How can one binding surface satisfy a site where greasy side chains, which favor burial, lie among charged ones, which need water or an opposite charge? That is the problem posed by this largely helical site on a co-chaperone DjlA N-terminal domain-containing protein from Bacteria candidate phyla. Every structure and binding effect described here is computed, not measured.

The target sequence is: MSSKLPAALGRTYLRCLILMARADGKILPEEIDFINAQAELLGLEERVLWAEVPNDLSFVEAAAVSPETALQIIKDCIFLANADGEYSPNERELLELLCARLGIRQEAFERLEARLIGLWRLIDRMRETYRPPADQNKGDRDRAGRPPRS

The starting design, a 92-residue minibinder, is: KKKKKRKKSDDDDWASLRKLFFDLLIAVRRVRAAENAEEAVEAVRSFLPSISPEFLSPDVKLLILIVFFLFGDDNHPYAPVIFEVLSDFVYR

Predicted structure:
């Protein structure tokens, strides 16, 4: 079994995710779980400490990252940036800088961005239109782990 | 990611739906990391039962397929097997 990424690229990937997840000062539990799962898949548990991740992109070098890895980083970062329903200009600026560092053209970034924004809008619409069968008169908040209504 | 994003229902309902799609993305990454078809299928089979029945509308099933193909690898050698597992899930 091999990791998708060499350890050095795995650390860069994780740092990008962490930087993106905290870009506006809040980190969702789902984002933490996702980043930790990636660290586990890469064999890097506890090898990338969140407090040690820089608040800039100094750790990113295009020459060390394959085009496939670069696209993976950007896809995951766009997904994270849109997860709470707000895609701030600061997050977008960070993504543009990251793309430039990774050698991803602006046009390719914009196509990925549009697809992933569209994906989250569909997810958001499902929440609003979701209709659980008989429990719309439901009890409330004790449905932990259950799908939301509407 | 503001503190006060949405209404009260957003706190629980969105957290559950967000978790679903983050778990889905984790499954997609496990498929990419798989060394054989059985590992790839297991990554999908580990994820699918975690979906609460209330989320099993045709629209959610289709979106799960879309995420697998948006984040997956079209040239992955196990893509046909994964498609079969997902198709069985979609069509029940």
């Amino acid at each position: 079994m091999s990791s998708k990424l060499p350890a050095a690229l795995g650390r860069t990937y994780l740092r990008c995710l962490i930087l993106m997840a905290r870009a506006d000062g809040k980190i969702l539990p789902e984002e933490i779980d996702f980043i930790n799962a990636q660290a586990e898949l890469l064999g890097l548990e506890e090898r990338v400490l969140w407090a040690e991740v820089p608040n800039d992109l100094s750790f990113v070098e295009a020459a060390a990252v394959s085009p496939e890895t670069a696209l993976q980083i950007i896809k995951d970062c766009i997904f994270l940036a849109n997860a709470d329903g707000e895609y701030s200009p600061n997050e977008r600026e960070l993504l543009e800088l990251l793309c430039a560092r990774l050698g991803i053209r602006q046009e390719a970034f914009e196509r990925l961005e549009a697809r992933l924004i569209g994906l989250w809008r569909l997810i958001d619409r499902m929440r609003e239109t979701y209709r659980p069968p008989a429990d719309q008169n439901k009890g409330d908040r004790d449905r932990a782990g259950r799908p939301p209504r509407s | 990611k503001k503190k006060k994003k949405r209404k009260k229902s957003d706190d629980d309902d969105w957290a559950s739906l967000r978790k679903l799609f983050f778990d889905l993305l984790i499954a997609v990454r496990r498929v990419r990391a798989a060394e054989n078809a059985e590992e790839a299928v297991e990554a999908v089979r580990s994820f699918l039962p975690s979906i609460s029945p209330e989320f099993l509308s045709p629209d959610v099933k289709l979106l799960i397929l879309i995420v697998f193909f948006l984040f997956g690898d079209d040239n992955h050698p196990y893509a046909p097997v994964i498609f079969e597992v997902l198709s069985d899930f979609v069509y029940r």

The binder meets the target through its first and third helices and nearby loops. Each variant is made from the best design so far and compared with it.

We begin with K5T. The binder's K5, in the N-terminal tail, forms a salt bridge with target E86 and a hydrogen bond to the backbone of D84. Predicted binding is essentially unchanged. Threonine makes no steady contact, suggesting that the lysine's interactions contribute little.

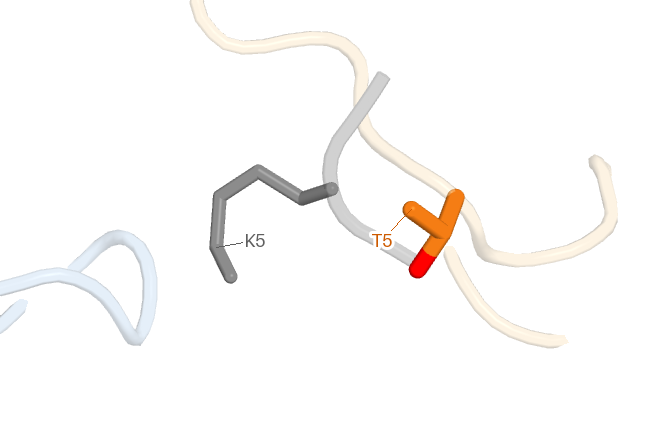
K5T, with the old binder laid onto the new pose, the old side chain gray and the new one orange; target residues, blue in the close-ups, are too distant to appear here. The close-ups each come from a single predicted structure, whose polar contacts are dashed; the discussion ignores those that don't recur across predictions.

E39Y alters a residue in the binder's second helix that has no steady target contact. The swap is expected to hurt. Tyrosine finds no partner either, but the pose shifts, and binder R18 and F22 lose contact with target W120. The effect is presumably indirect.

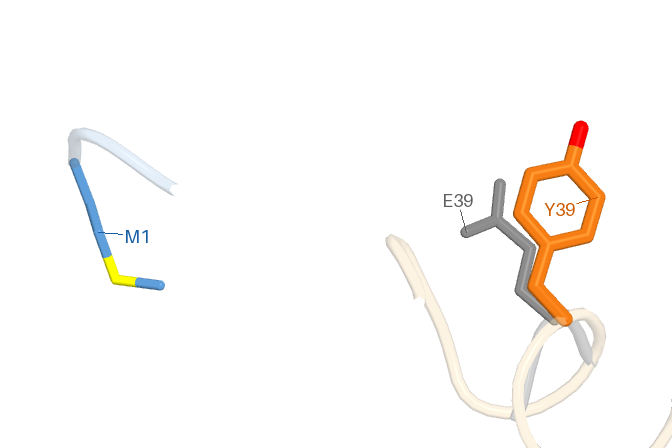
E39Y, shown with target M1.

D13G removes a first-helix side chain that rests against target R127. Predicted binding stays about level. Glycine only grazes R127, while in a shifted pose binder W14 and R32 gain hydrogen bonds. The aspartate appears dispensable.

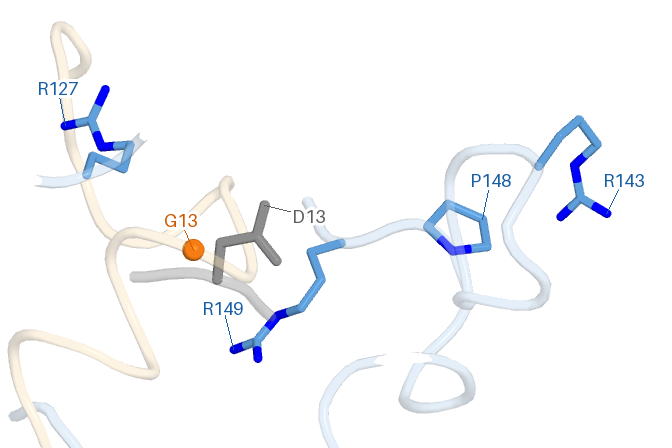
D13G, with target R127, R143, P148 and R149.

At the tip of the binder's tail, K1 forms salt bridges with target E31 and E91, hydrogen-bonds to the L80 backbone and touches D24 and K26. With K1H, predicted binding holds steady. Histidine keeps none of these contacts, so they probably matter little, as is common for flexible ends exposed to water.

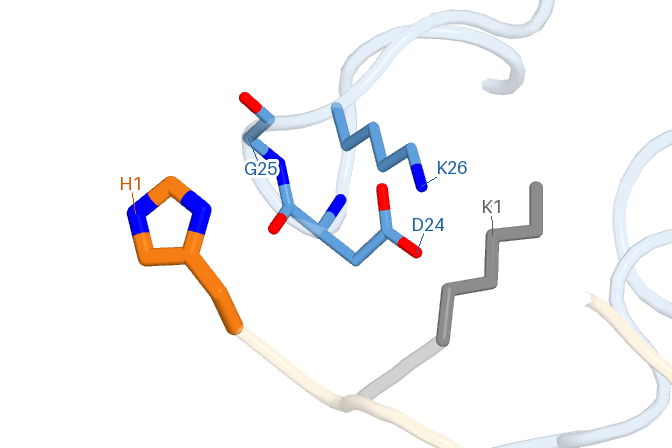
K1H, with the old binder laid onto the new pose, near target D24, G25 and K26.

F55I replaces a binder loop ring that lies against target Y130. Predicted binding is reduced. Isoleucine still touches Y130, but the pose moves, separating binder R18 from target W120 and binder R29 from target Q72. A branched side chain may be a poor substitute for a flat ring.

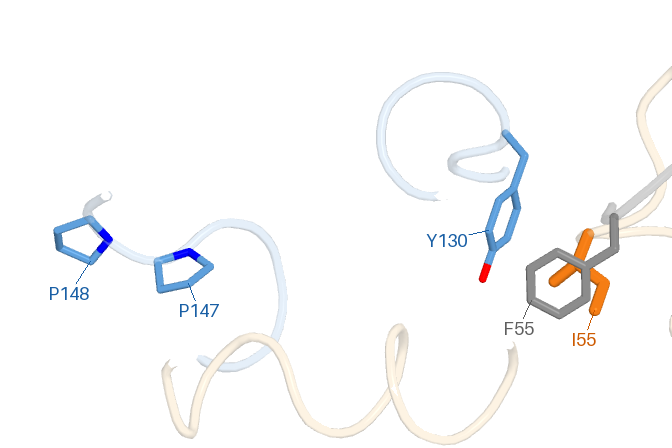
F55I, with target Y130, P147 and P148.

I26V shortens a first-helix residue that sits against target F34 and A37. The swap is expected to make little difference. Valine retains both contacts, so the extra carbon seems unnecessary.

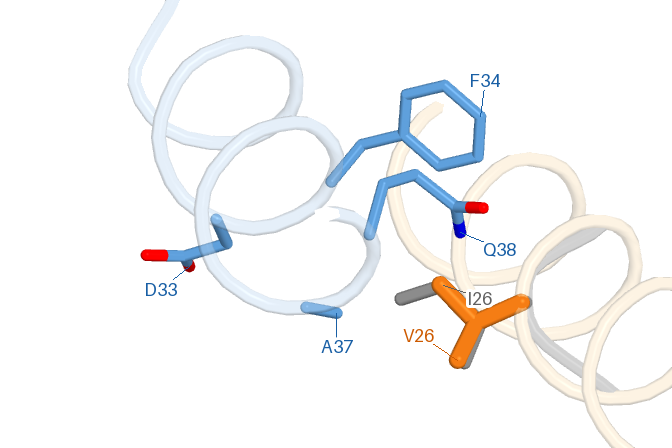
I26V, with target D33, F34, A37 and Q38.

F55R returns to the binder ring beside target Y130. This swap is expected to hurt. Arginine leaves Y130 for P133, and the pose shifts. Since both a greasy and a charged replacement fare worse, the aromatic ring itself probably helps seat this loop.

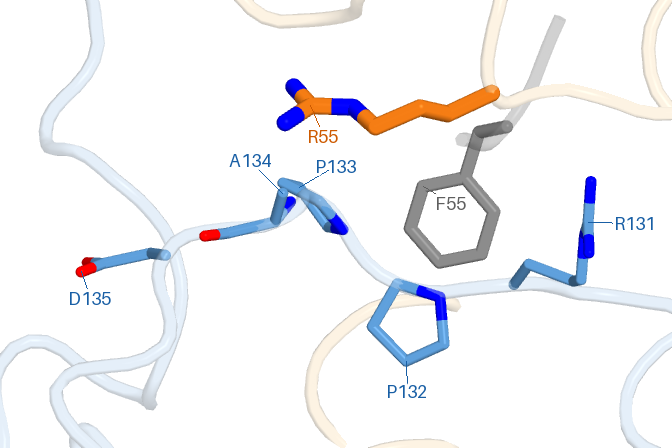
F55R, with the old binder laid onto the new pose, near target R131 through D135.

R29K changes a first-helix arginine that touches target Q38 and Q72 and forms a salt bridge with D76. Predicted binding is improved, and this becomes the best design so far. Lysine keeps the bridge and Q38 but trades Q72 for F34, while binder A33 reaches target L41. Its slimmer tip may let the helix settle closer while preserving the charge pair.

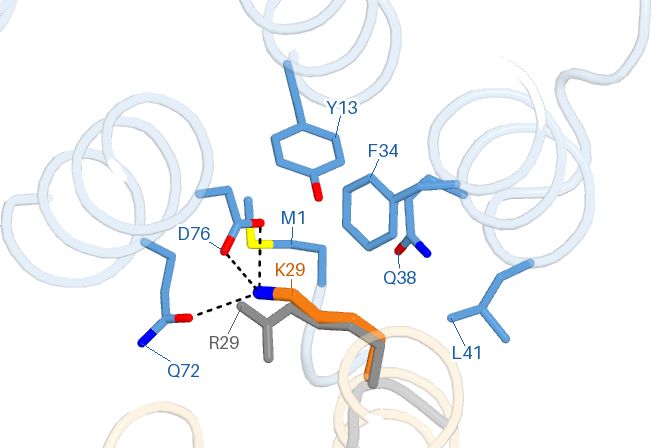
R29K, with target residues including F34, Q38, Q72 and D76.

D13A, I26K and D74P arrive together. Binder D13 touches target R127, I26 touches target F34 and A37, and D74 sits in a loop without a steady contact. The combination is expected to help, and all three swaps are carried forward. Binder K26 keeps both contacts and adds a salt bridge to target D33, although binder D23 now lies near that same negative charge. Binder A13 only brushes target R127 and Y130, and P74 has no steady partner. Lysine's greasy stem and charged tip plausibly suit this mixed patch, but no single swap can be credited.

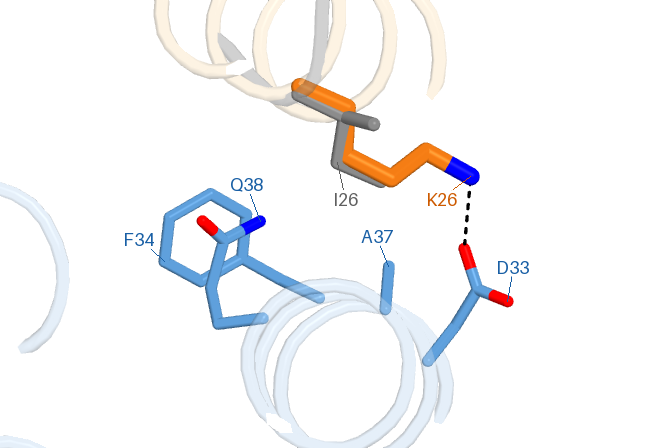
I26K, with target D33, F34, A37 and Q38.

W14F, L17V and F22H all alter the binder's first helix. W14 contacts target W120, I123, D124 and R127; L17 contacts I123, M126 and R127; and F22 nestles among E30, E31, F34, F79, L80 and A83. Predicted binding is sharply reduced. No reliable pose emerges, so new contacts cannot be assigned. Shrinking two hydrophobic residues and making another polar probably undermines the core of the interface, though their shares are unknown.

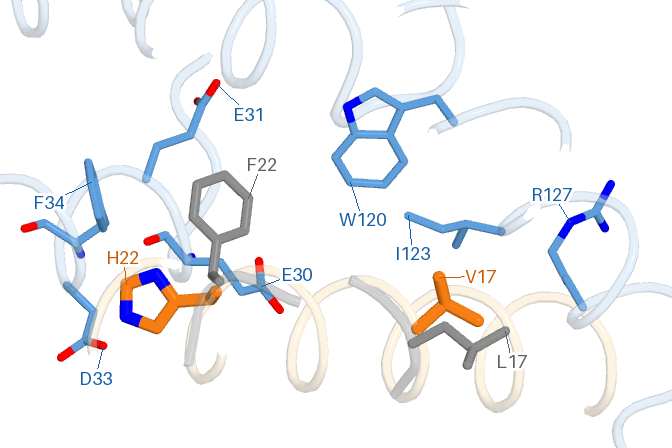
F22H and L17V, with the variant laid onto the earlier pose, near target residues including E30, F34, W120 and I123.

K29E reverses the charge of the binder lysine that touches target F34 and Q38 and pairs with D76. This is expected to hurt badly. Glutamate gains a hydrogen bond to target Q72 but brings a negative charge close to D76. Turning attraction into repulsion likely outweighs the new bond.

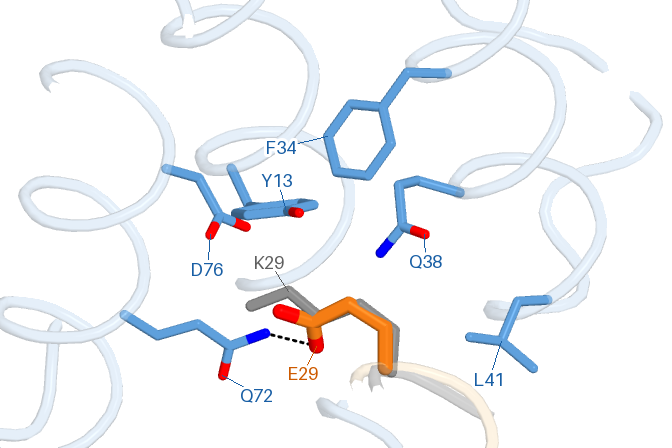
K29E, with target residues including Q38, Q72 and D76.

V67A trims a third-helix residue that touches target L119. Predicted binding is improved, making this the best design so far. Alanine still reaches L119, and the pose shifts. Binder A13 gains a backbone hydrogen bond with target R127, and binder W14 leaves D124 and R127 to touch G85 and bond to the A83 backbone. The smaller side chain may give the helices room to seat differently.

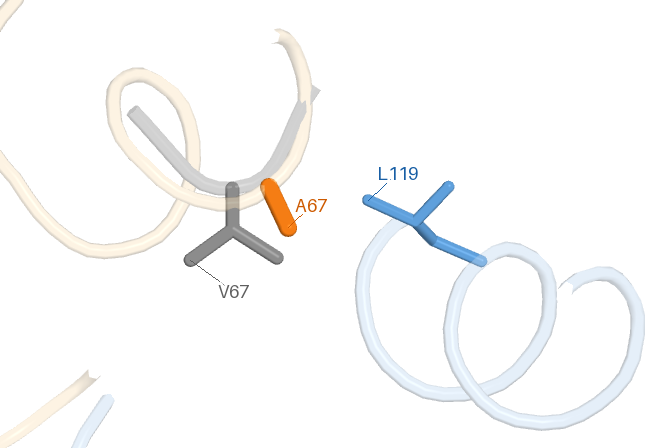
V67A, with target L119.

Consider K2A, K29E and S57N together. Binder K2 has no steady contact, K29 touches target Q38 and pairs with D76, and loop residue S57 touches target Y130. Predicted binding is reduced. Binder A2 remains free and N57 keeps Y130, while E29 again bonds to target Q72 and crowds the charge of D76. Repulsion is the likely cause, given the earlier single swap, although the others may contribute.

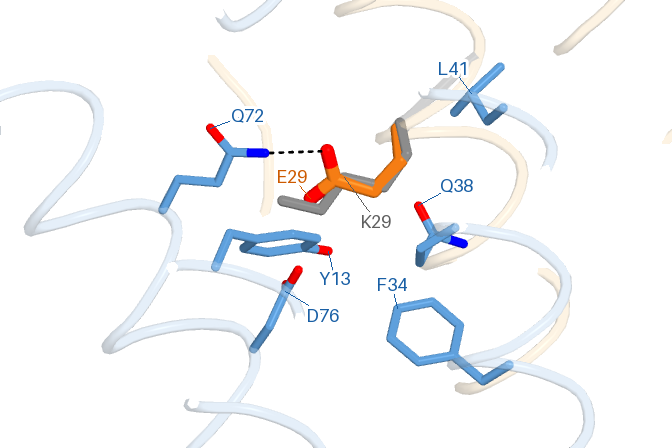
K29E in the combined variant, with target residues including Q38, Q72 and D76.

Another variant combines F21W, A34V and I66V. Binder F21 lies against target F79, W120 and I123, loop residue A34 has no steady contact, and I66 skims target L119. A large drop in predicted binding follows. The pose shifts, binder W21 trades target W120 for L119, and binder L17 also loses W120. Binder V34 stays free, and V66 still skims L119. Tryptophan may be too bulky here, but this variant cannot isolate its effect.

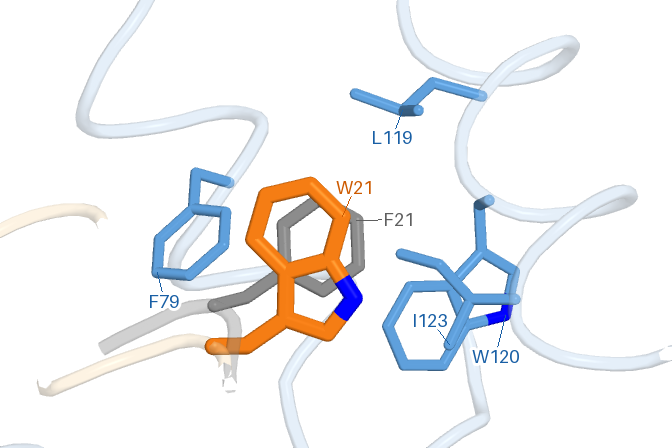
F21W, with target F79, L119, W120 and I123.

I66L reshapes the binder's third-helix residue that lightly touches target L119. The swap is expected to hurt. Leucine grazes L122 instead, the pose shifts, and the hydrogen bonds of binder A13 and W14 disappear. Such faint direct contact explains little; isoleucine may instead support the binder's own packing.

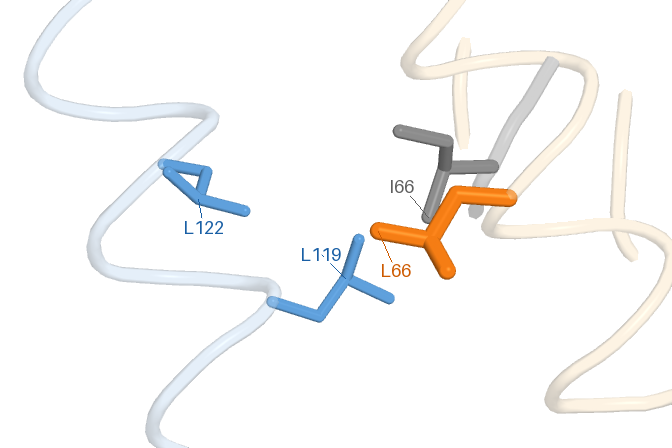
I66L, with target L119 and L122.

The best design overall carries D13A, I26K, R29K, V67A and D74P. Its predicted binding is greatly improved over the start, and its interface is modelled with confidence.

Its sequence is: KKKKKRKKSDDDAWASLRKLFFDLLKAVKRVRAAENAEEAVEAVRSFLPSISPEFLSPDVKLLILIAFFLFGDPNHPYAPVIFEVLSDFVYR

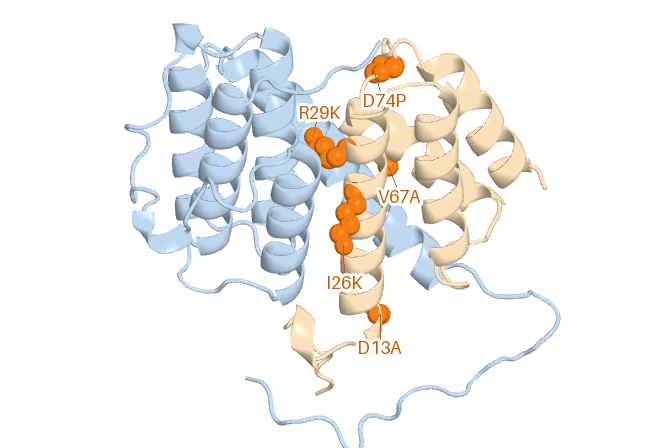
The final complex, with the target pale blue, the binder pale orange and side chains that differ from the start as orange spheres.

The predictions favor a hydrophobic core bordered by matched charges. Binder W14, L17, F21, F22 and L25 cover target F34, F79, W120 and I123, with L63 and F71 adding third-helix contacts, though none of these was tested alone. At the border, they favor a positive residue at binder position 29, preferably lysine, facing target D76. Binder K26 and R18 likewise pair with target D33 and E30, with less direct evidence of benefit.

Elsewhere on the binder, the models prefer phenylalanine at 55, isoleucine at 66 and a small alanine at 67, while positions 1, 5 and 13 tolerate the swaps tried. They disfavor a negative charge beside target D76, tyrosine at binder position 39, and the tested combinations that resize the first helix's core residues.